How do you get a nanobody to hold a surface where exposed hydrophobic side chains sit among polar and acidic ones? The greasy parts offer something to bury, but any polar group covered along the way gives up water and needs a new partner. That is the problem on this CAP domain-containing protein from Mycolicibacterium, where the site spans helix, strand and loop.

Target sequence: MFVVPAAADAAPEVAQAVSAAREGASCGPLKYNPAVEHAADIVNRSTFTFLSHTSENVPIDEPHPVAVTRDLGIDADKVMSLQGAGQDEGKAIKGLLIQGRDAIPDCSYTDFGVSHLYESASGYHLVVAVLVGK

Starting nanobody (VHH): QVQLQESGGGLVQAGGSLRLSCAASGYTFSINVMGWYRQAPGKEREFVAAIRSNGNTFYADSVKGRFTISRDNAKNTVYLQMNSLKPEDTAVYYCAALSLLRFARFYWGQGTQVTVSS

The predicted pose of the binder on its target:
Amino acid sequence: MFVVPAAADAAPEVAQAVSAAREGASCGPLKYNPAVEHAADIVNRSTFTFLSHTSENVPIDEPHPVAVTRDLGIDADKVMSLQGAGQDEGKAIKGLLIQGRDAIPDCSYTDFGVSHLYESASGYHLVVAVLVGK
Amino acid sequence: QVQLQESGGGLVQAGGSLRLSCAASGYTFSINVMGWYRQAPGKEREFVAAIRSNGNTFYADSVKGRFTISRDNAKNTVYLQMNSLKPEDTAVYYCAALSLLRFARFYWGQGTQVTVSS
């Protein structure tokens, strides 16, 4: 039986990888946050649109993660955006984890959300994790 | 990292032509898309044209038929041939690139001025 996702949590492998990388820290786990997931998706879709050029609304600038979270009403003093790309999901996740090697175990971050998009014309998987804290 | 350098801007009369160049240096093998954006005084930056590493091209409706983007892979250089120029094409033209090596990264040039007089 196929389960149809009803929410924007369609990136379980990315979320699991970030959570696993957090296990090495002296603090508790990052809490998954659907509002932060929305921020991650906004960042990821900007890259996707720039890569694909399938829309008349090609992005003007990269979304700044602080501005995105503020516009969504997320109450955070610290925001980090981590991005991975590769021609399979595992490589994209590896890139994200390498970029986030210092941020993911940083105890000042408490919540996170992720996004995964596949751009079929290039064959690229695009993954984002946004981390927030107070 | 990637550095982008634009050249070829200048002053031209309406109906004239200019060819812009954008030379990429550094880790250029990871660049998936290069393109051009422009910003006129008092306006938001807008998309002009882009070319993917596979050669596919894209254009804003306002420049279709007048502008042609092309790429010289040996030189890591992208060109914008601008024909039938109009005063409304006056802007600073910025080269942009998207690199997808291990993670997505955008690069921007410093811009080159194009002025079209009537």

All structures and binding effects here are predicted by computation, and none is measured in a lab. Numbering runs sequentially along each chain, without an antibody scheme. Each mutant is built on and compared with the reference, meaning the best design so far. Swapped residues always belong to the binder, and the partners they contact belong to the target. The starting nanobody has no reliably predicted binding position.

Asn32Glu, in CDR1, is predicted to be helpful. The nanobody now settles into a defined position, with Glu32 resting against the target's Tyr124. The longer side chain may reach the ring more easily, though with no earlier placement to compare, that is a guess. This mutant becomes the reference.

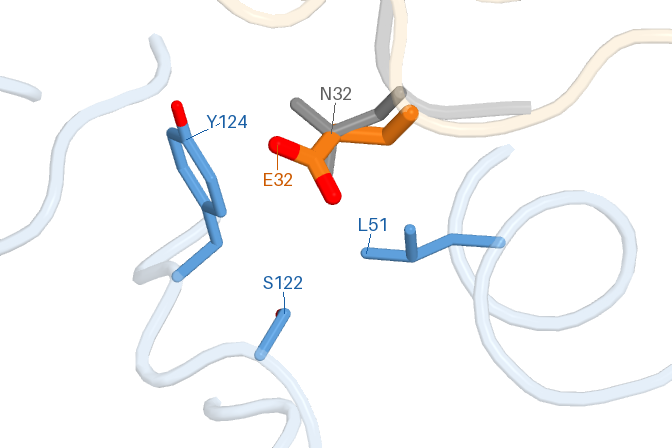
Asn32Glu with target Leu51, Ser122 and Tyr124, where, as in every close-up, the old side chain is gray, the new one orange and the target's residues blue. Only one of the repeated predictions is pictured each time, with dashes for its possible hydrogen bonds; a bond that most other predictions lack is treated as absent in the text.

Arg105Tyr, in CDR3, is expected to hurt. Arg105 has no consistent partner on the target, yet with tyrosine there the complex can no longer be placed reliably. The contacts don't explain this, and the arginine stays.

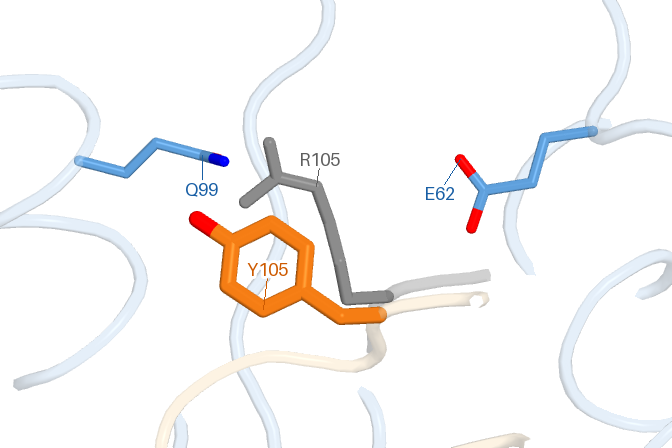
Arg105Tyr with target Glu62 and Gln99.

Arg52Met in CDR2, together with Leu101Ala and Ala104Ser in CDR3, is strongly disfavored by the calculation, and the binding position becomes uncertain. In the reference, Arg52 forms a salt bridge with target Glu119, lies against Leu51 and hydrogen bonds to its backbone. Methionine can replace neither polar interaction. Leu101 only grazes Ala85, and Ala104 brushes Thr47, Gln83 and Ala85, so the arginine is the likeliest loss, although it is not tested alone.

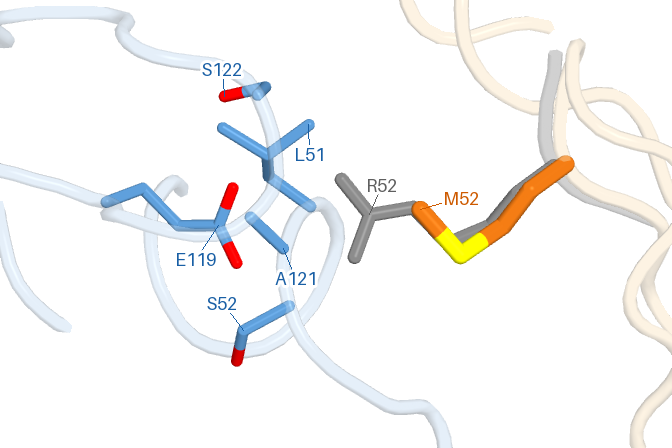
Arg52Met, laid onto the reference's pose, with target Leu51, Ser52, Glu119, Ala121 and Ser122.

The CDR3 pair Leu98Tyr and Phe106Tyr is predicted to be very harmful. Leu98 normally sits against Thr47, Phe50 and Leu51 of a target helix, and Phe106 against Thr47, Phe50 and Glu62. The mutant has no dependable placement. Extra bulk or poorly satisfied hydroxyls could be responsible, at either position.

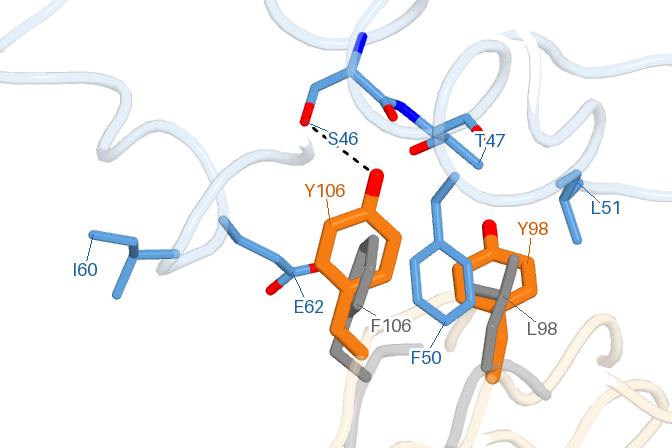
Phe106Tyr and Leu98Tyr with target Ser46, Thr47, Phe50, Leu51, Ile60 and Glu62.

Phe103Leu, also in CDR3, is expected to hurt badly. The phenylalanine lies over target Gly84, and with leucine the model finds no convincing arrangement. Glycine leaves a strand's backbone exposed, which may suit a flat ring better than a branched hydrocarbon.

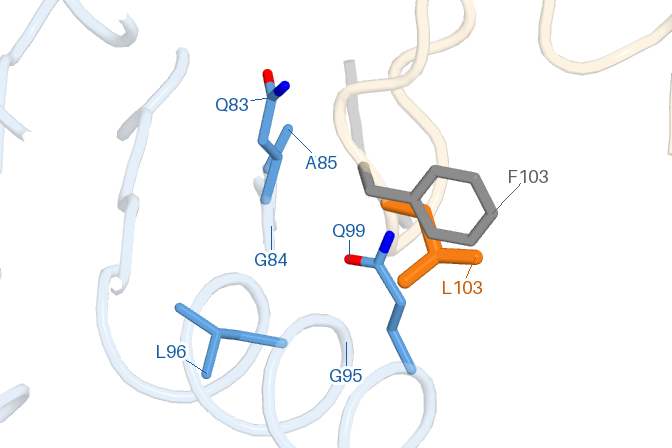
Phe103Leu with target Gln83, Gly84, Ala85, Gly95, Leu96 and Gln99.

Phe103Asp, at the same position, is predicted to be harmless, with no real gain either. Aspartate gives up Gly84 but hydrogen bonds to target Gln99. Binder Val33, Tyr37 and Arg45 also pick up contacts with His53, Val58 and Ile60, respectively. So a ring is not essential: polar bonding apparently can compensate, an option leucine lacks. The reference keeps Phe103.

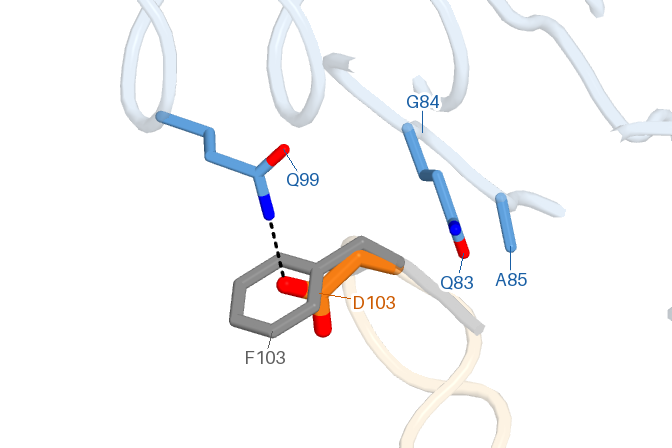
Phe103Asp with target Gln83, Gly84, Ala85 and Gln99.

Combining Arg102Val, Phe103Pro and Arg105Lys in CDR3 is heavily disfavored, leaving no trustworthy pose. In the reference, Arg102 makes a backbone-to-backbone hydrogen bond with target Ala85, Phe103 covers Gly84, and Arg105 has no regular partner. A beta-branched valine followed by proline could distort the stretch that meets this strand, but the three swaps cannot be separated.

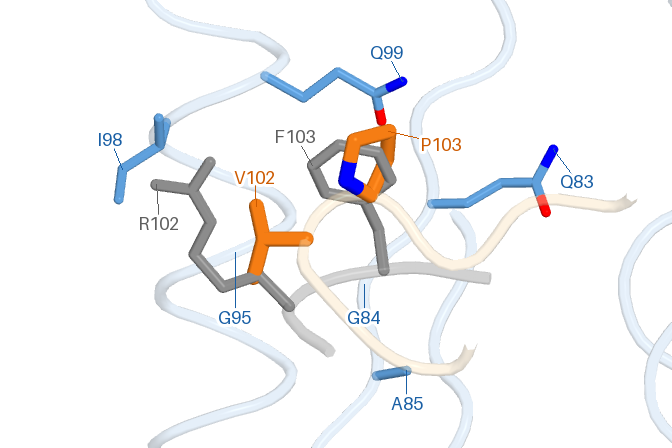
Arg102Val and Phe103Pro, laid onto the reference's pose, with target Gln83, Gly84, Ala85, Gly95, Ile98 and Gln99.

Val33Pro, in CDR1, is predicted to be harmful. Proline touches target Phe50 and Leu51 just as valine does, so the differences lie elsewhere. Binder Glu32 loses Tyr124, Arg52 loses its nonpolar contact with Leu51, and Tyr37 moves from Ile60 to Val58, while Arg102 gains Ile98. Proline's constrained backbone may shift its neighbors, and valine is retained.

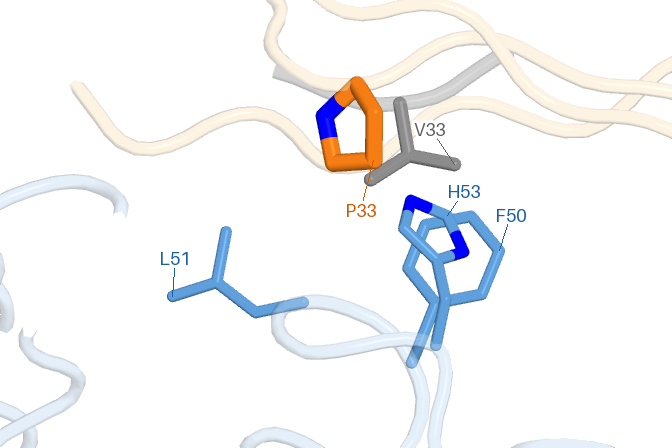
Val33Pro with target Phe50, Leu51 and His53.

Phe106Arg, in CDR3, is expected to help a great deal. Phenylalanine offers only packing against target Thr47, Phe50 and Glu62. Arginine keeps the latter two and adds hydrogen bonds to the Ser46 side chain and to the backbone of Ser46, Pro59 and Ile60. This looks like a good chemical match, with a long stem to lie along Phe50 and a guanidinium tip to donate to backbone carbonyls.

Elsewhere, binder Arg45 reaches Ile60, Phe103 meets Gln83, and the Ala104 backbone bonds to Gln83, while Leu98 loses Thr47. Arg106 joins Glu32 in the new reference.

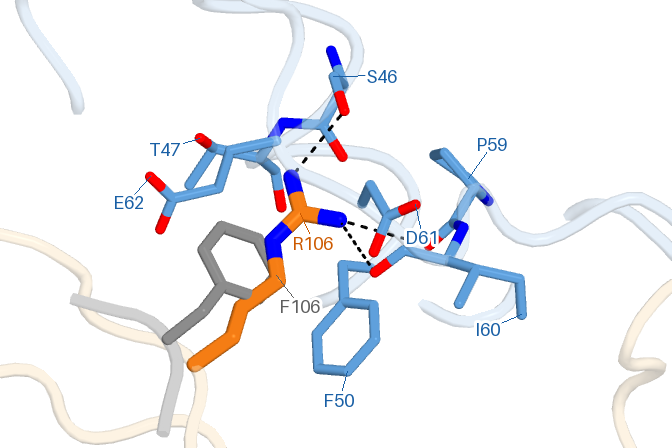
Phe106Arg with target Ser46, Thr47, Phe50, Pro59, Ile60, Asp61 and Glu62.

The calculation strongly disfavors Ala50Thr in CDR2 combined with Leu98Tyr and Leu100Arg in CDR3. Thr50 adds a hydrogen bond to target His53, and Tyr98 extends beyond Phe50 and Leu51 to Thr47 and Ala85. However, Leu100 nestles against Leu51 and Tyr124 and bonds to the latter through its backbone, whereas Arg100 only skims Ala85 and Tyr124. Binder Arg102 also loses its backbone bond to Ala85. A charge in leucine's hydrophobic seat is a plausible cause, though not an isolated one.

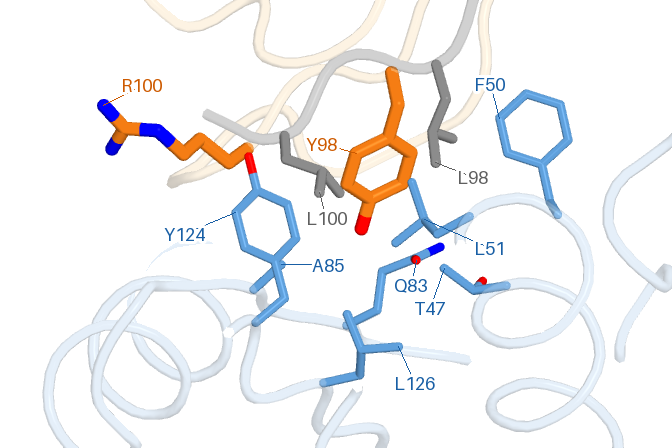
Leu98Tyr and Leu100Arg with target Thr47, Phe50, Leu51, Gln83, Ala85, Tyr124 and Leu126.

Leu100Trp on its own is predicted to do considerable harm. Tryptophan keeps target Leu51 and Tyr124 and adds Ala85 and Leu126, but the backbone bonds from binder position 100 to Tyr124 and from Ala104 to Gln83 disappear. The large indole may push CDR3 out of place. Touching more of the target does not guarantee a better fit, and Leu100 stays.

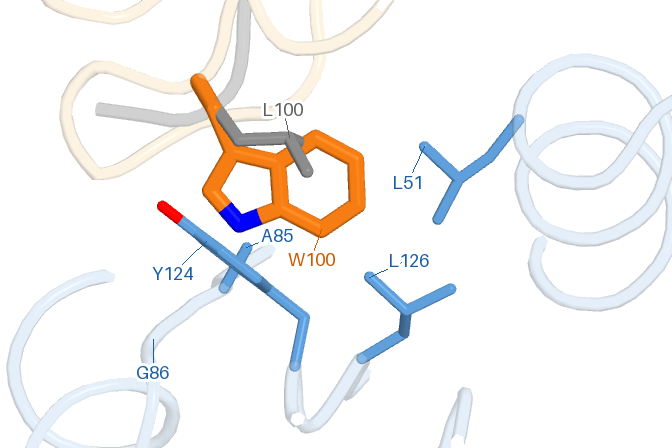
Leu100Trp with target Leu51, Ala85, Gly86, Tyr124 and Leu126.

Val33Gln in CDR1 plus Arg106Val in CDR3 is expected to hurt severely. Gln33 trades contact with target Leu51 for a hydrogen bond to His53. Val106 still touches Phe50 but cannot make arginine's side-chain bonds to Ser46, Pro59 and Ile60, and a new bond from binder Trp108 to the Ile60 backbone does not rescue the mutant. Losing the arginine probably matters most, though Gln33 may contribute.

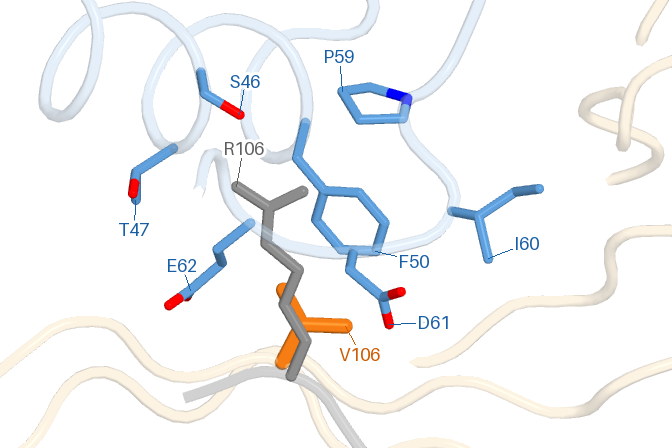
Arg106Val with target Ser46, Thr47, Phe50, Pro59, Ile60, Asp61 and Glu62.

A mutant carrying Ala50Thr and Arg52His in CDR2 and Arg106Leu in CDR3 is also sharply disfavored. Thr50 makes only glancing contact with target His53, where alanine sits snugly. His52 stays against Leu51 and bonds to its backbone, but the Glu119 salt bridge is gone. Leu106 keeps only Phe50. Both arginines lose polar interactions at once, so the cost cannot be assigned to either, and the reference stands.

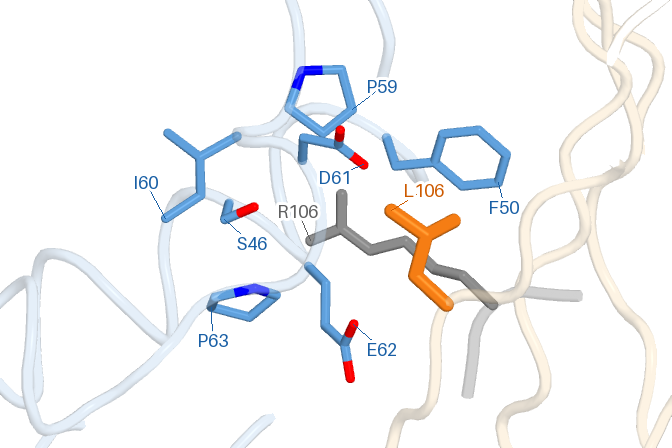
Arg106Leu with target Ser46, Phe50, Pro59, Ile60, Asp61, Glu62 and Pro63.

Arg102Leu, in CDR3, comes out as essentially neutral in the calculation. The backbone pairing with target Ala85 survives, and the side chain moves from Ile98 to Gly95, suggesting that the main chain does the important work here. Binder Leu100 also loses its backbone bond to Tyr124 at no evident net cost, so that bond alone is unlikely to explain the Leu100Trp result. The swap is not kept.

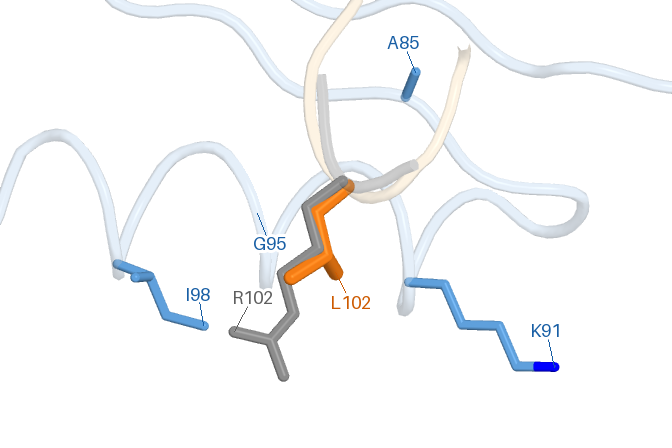
Arg102Leu with target Ala85, Lys91, Gly95 and Ile98.

Asn56Ile in CDR2, with Phe103Trp and Ala104Pro in CDR3, is favored by the calculation. Position 56 has no lasting target contact before or after. Where Phe103 touches Gln83 and Gly84, Trp103 spans from Gln83 to Gly95, Ile98 and Gln99 on a target helix. Pro104 gives up alanine's backbone bond to Gln83 but fits against Thr47, Gln83 and Gly84. Broader coverage and a stiffer loop are reasonable explanations, though no single swap can take the credit. All three enter the reference.

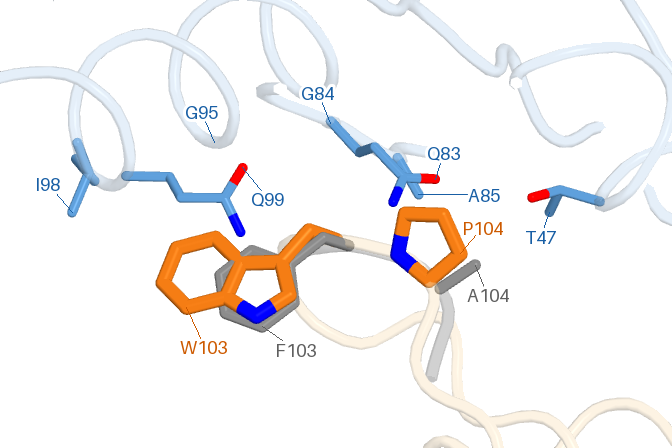
Phe103Trp and Ala104Pro with target Thr47, Gln83, Gly84, Ala85, Gly95, Ile98 and Gln99.

Phe58Tyr in CDR2 and Ala96Gly in CDR3 are together predicted to be helpful. Tyr58 rests on target His53 as phenylalanine does, and Gly96 drops alanine's faint contact with Phe50. Binder Trp108 now reaches Phe50, perhaps using the room the methyl group leaves. Arg52 regains its contact with Leu51, and Arg106 shifts a hydrogen bond from the backbone of Asp61 to that of Ile60. The benefit may be indirect, and both swaps are carried forward.

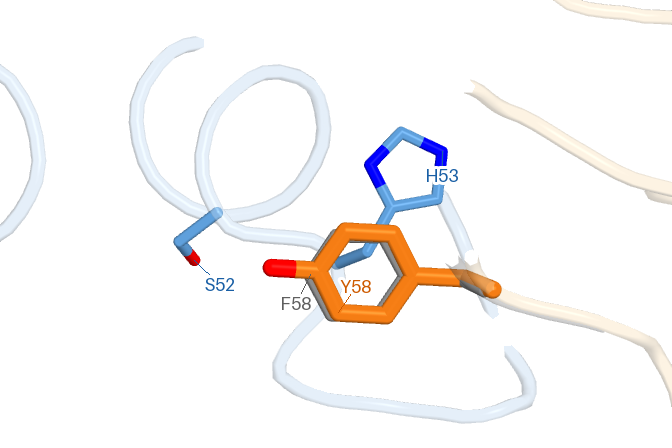
Phe58Tyr with target Ser52 and His53.

That mutant is the best design overall, carrying Asn32Glu, Asn56Ile, Phe58Tyr, Ala96Gly, Phe103Trp, Ala104Pro and Phe106Arg. The calculation favors it far above the start and models its interface with confidence.

Final sequence: QVQLQESGGGLVQAGGSLRLSCAASGYTFSIEVMGWYRQAPGKEREFVAAIRSNGITYYADSVKGRFTISRDNAKNTVYLQMNSLKPEDTAVYYCGALSLLRWPRRYWGQGTQVTVSS

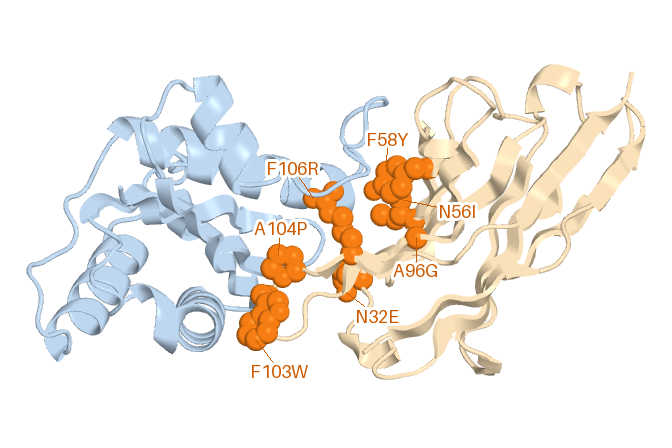
The whole final complex, with the target pale blue, the binder pale orange and the side chains that differ from the start as orange spheres.

So what does this target want? The predictions favor a hydrophobic center around its Phe50 and Leu51, covered by binder Val33, Leu98 and Leu100 along with framework Tyr37 and Trp108. Binder Phe47, Ala50 and Tyr58 gather around target His53, and Glu32 rests on Tyr124. The clearest polar preference is arginine at binder position 106, donating hydrogen bonds to target Ser46 and the Pro59 and Ile60 backbone. Arg52, paired with target Glu119, also looks worth keeping. Along the target's Gln83 to Ala85 strand, the predictions favor backbone pairing from position 102, where arginine or leucine will do, followed by Trp103 and Pro104, which are tested only in combination.

The predictions argue against tryptophan at binder position 100, leucine at 103, proline at 33 and tyrosine at 105. Tyrosine at 98, arginine at 100 and aliphatic residues at 106 appear only in disfavored combinations, so the case against them is less direct. Binder Asp61 still sits near target Glu56, a like-charge pairing that remains untested. Overall, the calculation favors side chains that fit the hydrophobic center without crowding it, with polar partners for the exposed backbone and charges around its edge.